Q: The target is a DUF4232 domain-containing protein from Mycobacterium.

Target sequence: MGHRGVTLIFTLAGGAEPCTIAGYAGVDSGAGGPLVHARPTPRGYLGGLPAGVNVAPAVILSISTQGQAIVEGIAVDGEGKPCPTYTDLLVNPPGTTNVVTVSATIEACELQVHPVTAV

Starting nanobody, numbered sequentially: QVQLQESGGGLVQAGGSLTLSCAVSGLTISDYTMGWFRQAPGKEREFVAAILRNSDYTYYTDSVKGRFTISRDNAKNTVFLQMNSLKPEDTAVYYCAAGNPFVVIIIESPEPYTYWGQGTQVTVSS

In silico complex, binder last:
Amino acid sequence: MGHRGVTLIFTLAGGAEPCTIAGYAGVDSGAGGPLVHARPTPRGYLGGLPAGVNVAPAVILSISTQGQAIVEGIAVDGEGKPCPTYTDLLVNPPGTTNVVTVSATIEACELQVHPVTAV
Amino acid sequence: QVQLQESGGGLVQAGGSLTLSCAVSGLTISDYTMGWFRQAPGKEREFVAAILRNSDYTYYTDSVKGRFTISRDNAKNTVFLQMNSLKPEDTAVYYCAAGNPFVVIIIESPEPYTYWGQGTQVTVSS
């Protein structure tokens, strides 16, 4: 298969008031190759919103509720060349500009990010 | 002092089953994301399964979906990995791990997991 998946988990910071996020995290590739910007997509091969659902839900972050988003890598290009393997991702939660570097291993020529959902 | 102690490993024929246990002291497992990783000879440690803190949500690597089940018993402070339909490629040392909460993580990465057990060997013969 040419698809790889990793799972982002968004957790309320210790001591913070509950808050709401909705939509798509920003995700860029980190170390390991050229910069790739993840395309926001409602669903992909490895996850996302149910078929026919195109509105991202509001997700409450609380002591008992977290957010989840799937990041999908497409590991074949149209010329059959190997894709880079990235060792981190640069992530900003939906509606924020603060970027966090997260460790990840993902082979990809293209990236997709799916909407945040409650877990 | 935090300790994670795996048990239940051993030799099993292909198609067989094993249950791994991870007894935890020094922390409350419901407050942590708990995971299982494995390392086969000559390979890097790879993600197997996780159960999210304060939740029943579970995550699995593709090669074990439908065959392995992670669970926990909060009263016993113990995490389990039920392994069914075992294959020779499941042969590895299996490690239990506990992830301290960070605001953003990749659950399949080892980096968020700050506490690790010593591992238990699982060998699946053909």

Everything said here about structures and binding comes from computational prediction, not measurement.

The first step is E111R in the binder's CDR3, where the glutamate packs against and hydrogen-bonds to target S103. What happens?

A: Predicted affinity rises, and this becomes the template. Arginine keeps the packing, while binder S109 now supplies the hydrogen bond to target S103. Binder N54 also bonds to the backbone of target I63. The benefit may therefore be indirect.

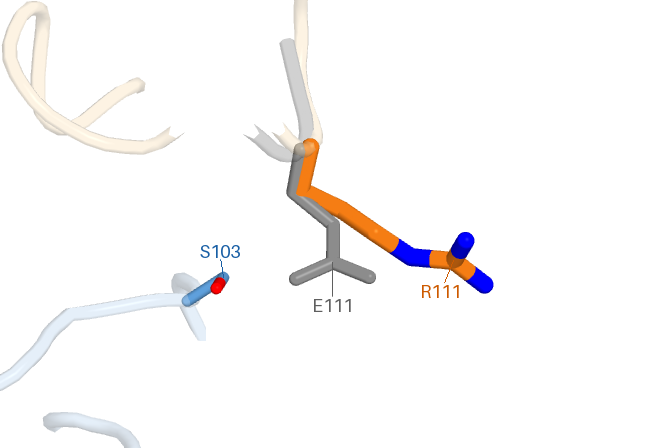
E111R beside target S103, with the old side chain gray, the new one orange and the target blue. Only one of the repeated predictions is pictured each time, with dashes for its possible hydrogen bonds; the discussion ignores those that don't recur across predictions.

Q: What about I106M/S109V in CDR3? I106 rests against target V6, L8 and V102, and S109 bonds to target S103.

A: Predicted binding is much weaker, and no reliable pose emerges. Valine lacks serine's hydroxyl and methionine is more flexible than isoleucine; either could matter.

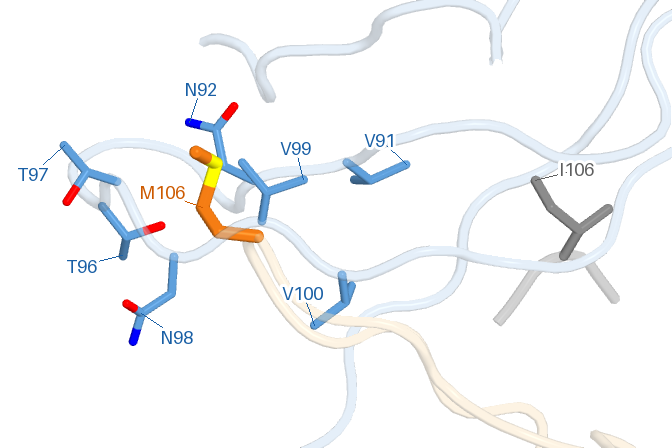
I106M, overlaid on the template's pose, with target residues including V91, N92 and V100.

Q: Next is N54F/I105Y/E108D/S109D. N54, in CDR2, bonds to target I63; I105 pairs backbones with target I9; E108 contacts target V6 and bonds to T7; S109 bonds to target S103.

A: Predicted affinity falls sharply. F54 lies against target I63 and S64, and Y105 keeps the backbone pairing, but both aspartates only graze the target. Despite new backbone bonds elsewhere, losing the bonds from 108 and 109 may loosen that end of the loop.

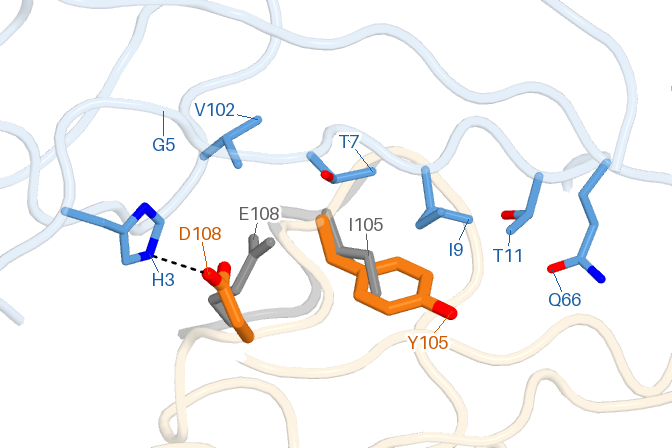
I105Y and E108D with target residues including G5, T7 and I9.

Q: And I106Q/R111Q? I106 covers target V6, L8 and V102, and R111 leans on target S103.

A: This is a far poorer predicted binder. Q111 still touches target S103, but Q106 trades target L8 and V102 for A104, and binder S109 loses its hydrogen bond. A polar amide probably suits this hydrophobic patch badly.

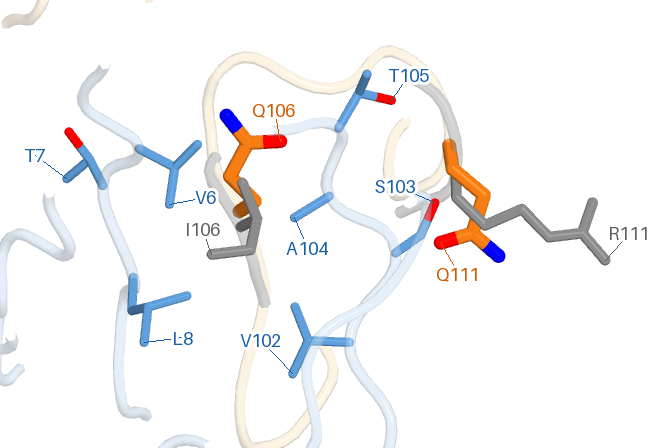
I106Q and R111Q with target residues including V6, L8, V102 and S103.

Q: Y57R changes a CDR2 tyrosine that sits against target V119. How does it fare?

A: The predicted effect is negative. Arginine still reaches target V119 and adds a hydrogen bond to Q68, so the contacts do not explain the decline.

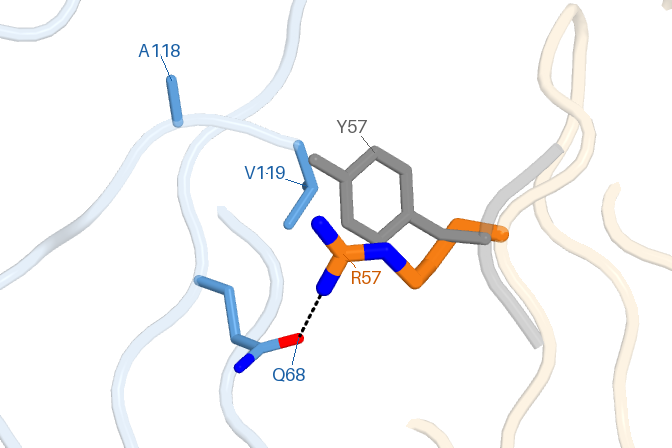
Y57R with target Q68, A118 and V119.

Q: What does R53I/I106L do? R53, in CDR2, only brushes target T11, L12, I63 and Q66, while I106 sits on target V6, L8 and V102.

A: It is predicted to weaken binding greatly, leaving the pose uncertain. Leucine branches farther from the backbone than isoleucine and favors strands less, which may matter, but the lost arginine could also be responsible.

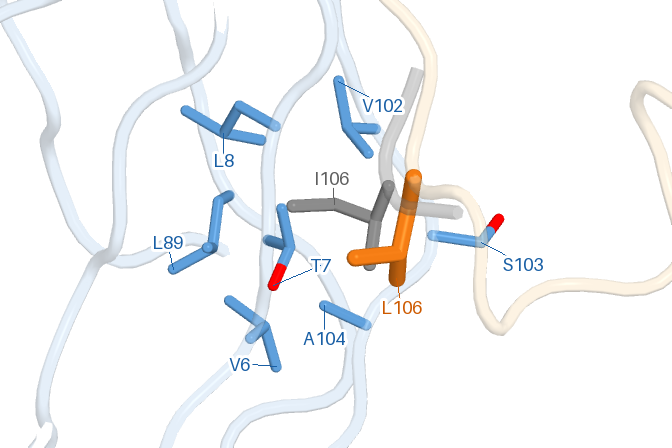
I106L with target residues including V6, L8 and V102.

Q: Now Y57N/V103T/I106L/S109R. Y57 touches target V119; binder V103 pairs backbones with target T11 and touches A13; I106 and S109 meet the target's hydrophobic patch and S103 respectively.

A: Predicted affinity drops steeply. Without a dependable pose, the cause among these substitutions remains unclear.

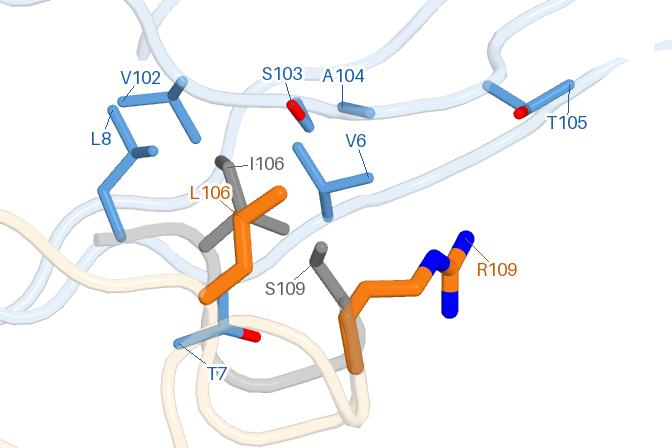
I106L and S109R with target residues including V6, L8, V102 and S103.

Q: How about V103W/S109K, replacing the valine beside target T11 and A13 and the serine bonded to target S103?

A: The predicted effect is strongly negative, and the binder finds no convincing placement. Both side chains grow considerably, so crowding is plausible.

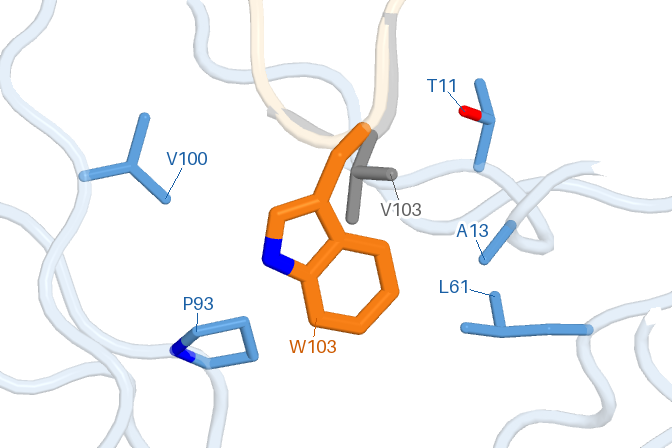
V103W with target residues including T11 and A13.

Q: Consider R53F/Y57V/I106L/I107A. R53 contacts the target lightly, Y57 meets target V119, and I106 fills the hydrophobic patch. I107 pairs backbones with target T7 and packs against T7 and I9.

A: Predicted binding is far weaker, with no trustworthy pose. Valine and alanine offer less packing surface than the residues they replace, though no substitution is isolated.

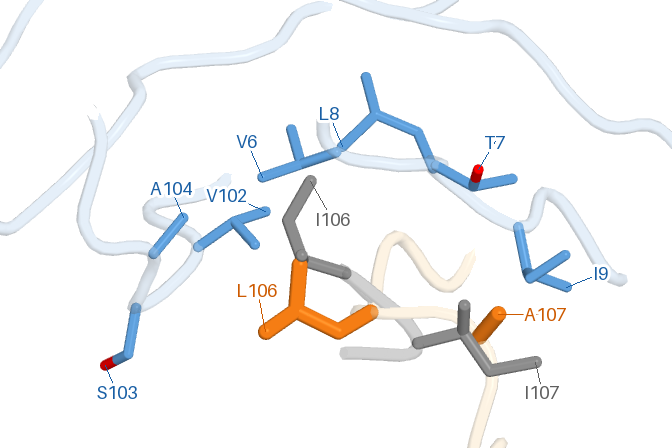
I106L and I107A with target residues including V6, T7, L8 and I9.

Q: Y57F/S109T removes a hydroxyl from the ring against target V119 and adds a methyl to the residue bonded to target S103. The result?

A: Predicted affinity falls a long way, and the pose is unresolved. Even conservative changes can apparently disrupt this interface, though which one does so is unknown.

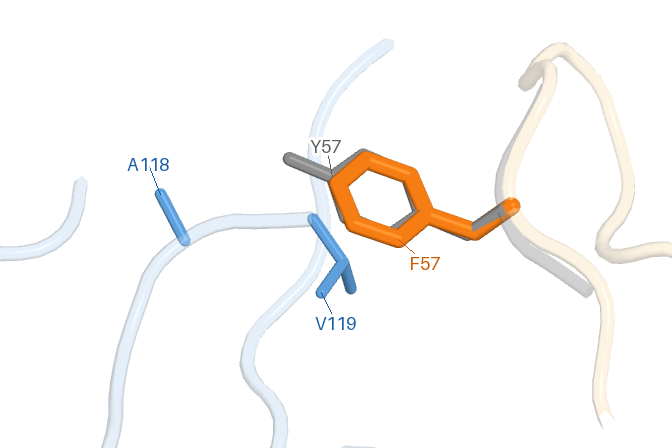
Y57F with target A118 and V119.

Q: What of P101L/V103G in CDR3? P101 hardly reaches target T11, and binder V103 pairs with T11's backbone and touches target A13.

A: Predicted binding is stronger, making this the template. L101 forms a backbone-mediated hydrogen bond with target T11, G103 keeps the pairing, and binder F102 takes over target A13. Binder N54 loses its bond to target I63. Removing proline and adding glycine may let the loop settle more closely.

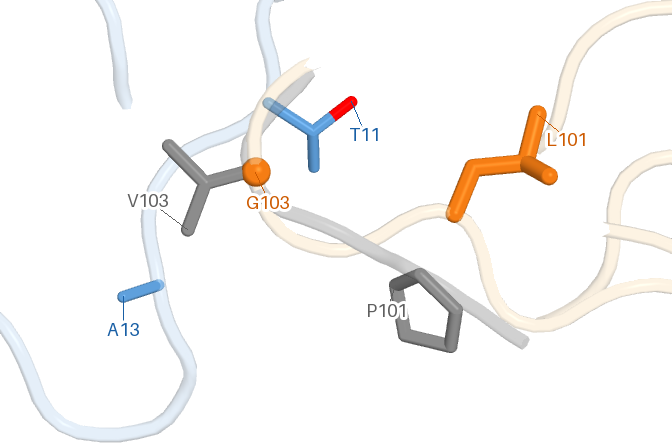
V103G and P101L with target T11 and A13.

Q: Next comes N54R/V104I/I105V/E108Q. N54 skims target I63 and S64; V104 nestles among target F10, V91, V100 and V102; I105 pairs with and packs against target I9; E108 contacts target V6 and T7.

A: The combination is a better predicted binder and is carried forward. I104 additionally reaches target P93, perhaps filling the pocket more completely. R54 rests on target I63, V105 keeps its backbone pairing, and Q108 keeps the bonds to target T7. Binder R53, L101 and F102 gain contacts, although packing on target T7 diminishes. The credit cannot be divided.

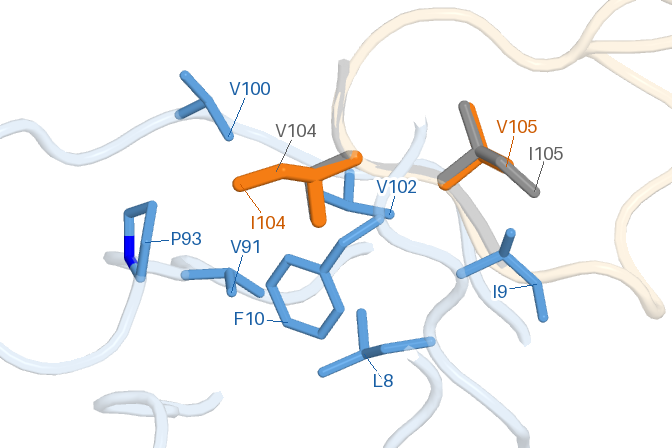
V104I and I105V with target residues including I9, F10, V91 and P93.

Q: And R54K/Y59G/F102Y/I104Y? R54 touches target I63, Y59 in CDR2 bonds to target Q68, binder F102 covers target T11 and A13, and I104 occupies the pocket at target F10.

A: Predicted affinity is much lower, and no pose is credible. Glycine cannot keep the side-chain bond to target Q68, and tyrosine may fit the pocket poorly.

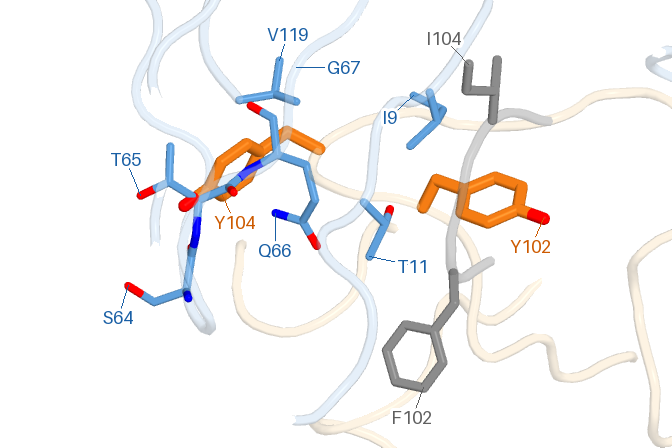
I104Y and F102Y, overlaid on the template's pose, with target residues including I9, T11 and Q66.

Q: What follows from R53L/R54H/I104M/I106N? R53 now bonds to target I63 and Q66, and R54 touches target I63. I104 fills the pocket, and I106 covers target V6, L8, V102 and A104.

A: These are predicted to weaken binding substantially. L53 loses arginine's hydrogen bonds, though H54 picks up the one to target I63. M104 loses target V102. N106 bonds to the backbone of target S103 but gives up L8, V102 and A104. The new polar contacts probably cannot replace the lost packing.

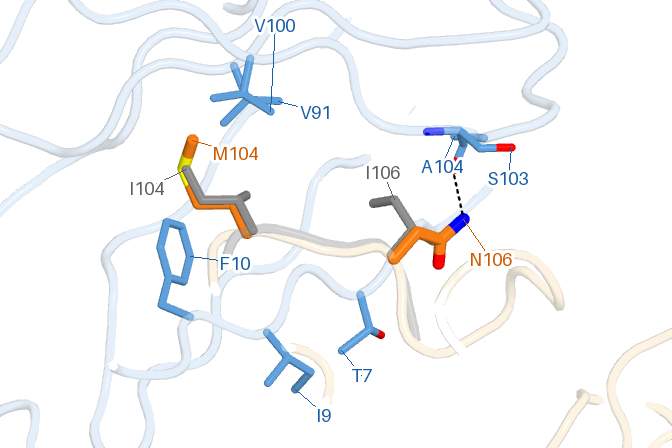
I104M and I106N with target residues including F10, V91, S103 and A104.

Q: Take L52M/R54S/F102H/V105G. L52, in CDR2, touches target I9, Q66 and V119; R54 meets target I63; binder F102 covers target T11 and A13; V105 pairs with target I9.

A: The predicted effect is large and negative. M52 loses target V119, S54 shifts to target S64, and H102 makes no lasting contact. Binder R53 and S109 also lose hydrogen bonds. G105 still pairs with target I9, but glycine may make the strand too flexible.

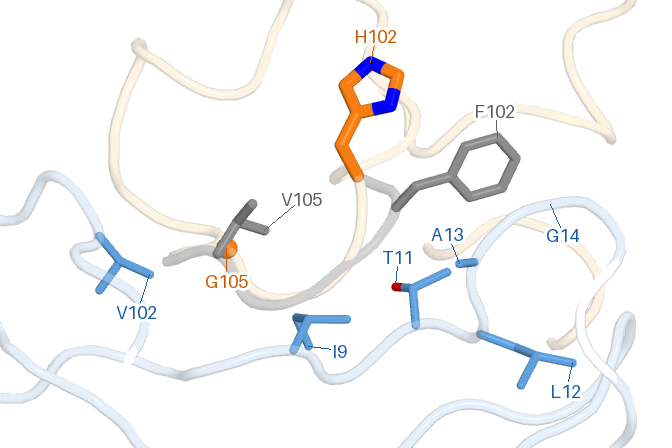
F102H and V105G with target residues including I9, T11 and A13.

Q: What about I104F alone? The isoleucine contacts target F10, V91, P93, V100 and V102.

A: Predicted binding is weaker. The ring loses target V91 and V102, and binder I106 also loses target V102. It probably seats less well than a compact branched chain and disturbs its neighbor.

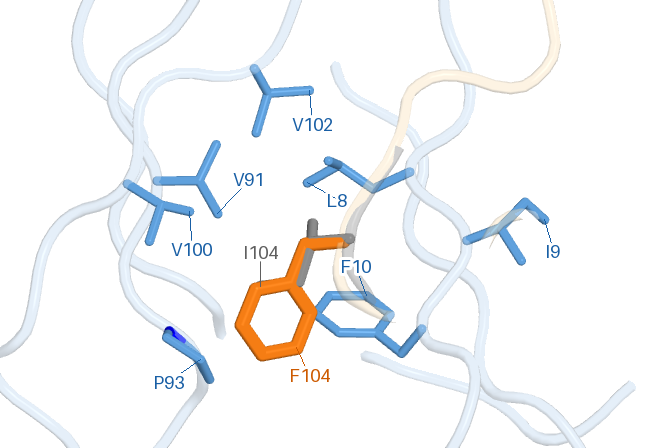
I104F with target residues including F10, V91, P93 and V102.

Q: Y57R/I106V changes the tyrosine on target V119 and the isoleucine on target V6, L8, V102 and A104. How does it compare?

A: Predicted affinity is essentially unchanged, so the template stays. R57 retains target V119, and V106 keeps all its partners except target L8. Valine branches next to the backbone like isoleucine, which may explain the tolerance. Since Y57R was unfavorable on an earlier template, the effects might also offset each other.

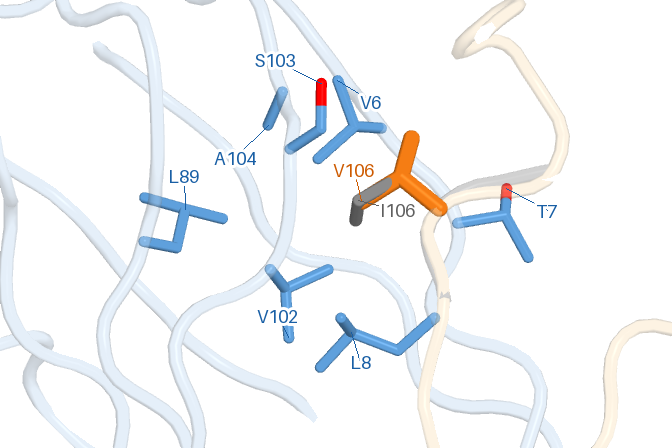
I106V with target residues including V6, L8, V102 and A104.

Q: And L101I? The leucine packs against target I9 and bonds to target T11.

A: Predicted affinity falls. Isoleucine only grazes target T11 and loses I9, while binder F102 also loses its packing on target T11. Branching next to the backbone seems awkward at this position.

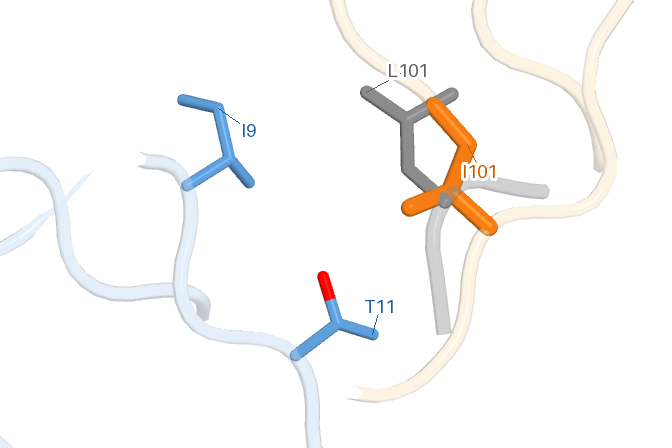
L101I with target I9 and T11.

Q: Which design comes out best overall?

A: The template carrying N54R/P101L/V103G/V104I/I105V/E108Q/E111R. Its predicted binding is far stronger than the start's, and its interface is modelled with confidence.

Final sequence: QVQLQESGGGLVQAGGSLTLSCAVSGLTISDYTMGWFRQAPGKEREFVAAILRRSDYTYYTDSVKGRFTISRDNAKNTVFLQMNSLKPEDTAVYYCAAGNLFGIVIIQSPRPYTYWGQGTQVTVSS

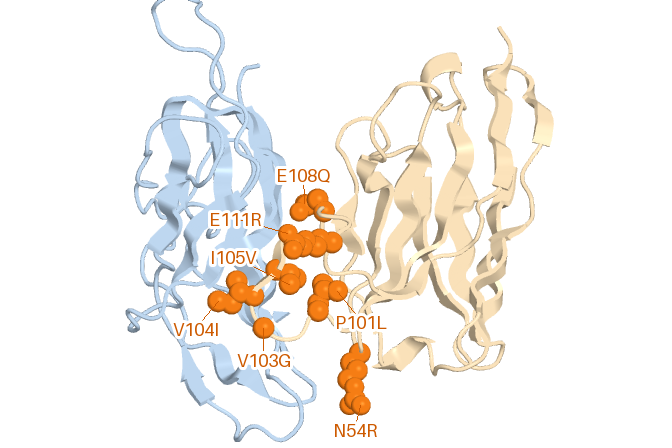
The final complex, with the target pale blue, the binder pale orange and side chains that differ from the start as orange spheres.

Q: What does this target want from a binder?

A: The predictions favor a CDR3 that lies along the target's strand, with binder positions 103, 105 and 107 pairing backbones with target T11, I9 and T7. Between them, compact branched hydrophobes carry the packing: isoleucine at 104 in the pocket around target F10 and V91, and isoleucine or perhaps valine at 106 against target V6 and V102.

At one end of this stretch, the favored binder residues are L101, F102 and G103. At the other, they are glutamine or glutamate at 108 for bonding to target T7, with S109 and R111 at target S103. CDR2 adds packing through L52, R54 and Y57, and hydrogen bonds through R53 and Y59.

The predictions disfavor phenylalanine at 104, isoleucine at 101 and, on its own, arginine at 57. Replacing S109, or putting leucine, methionine or an amide at 106, always accompanies a large predicted loss, though only ever alongside other substitutions.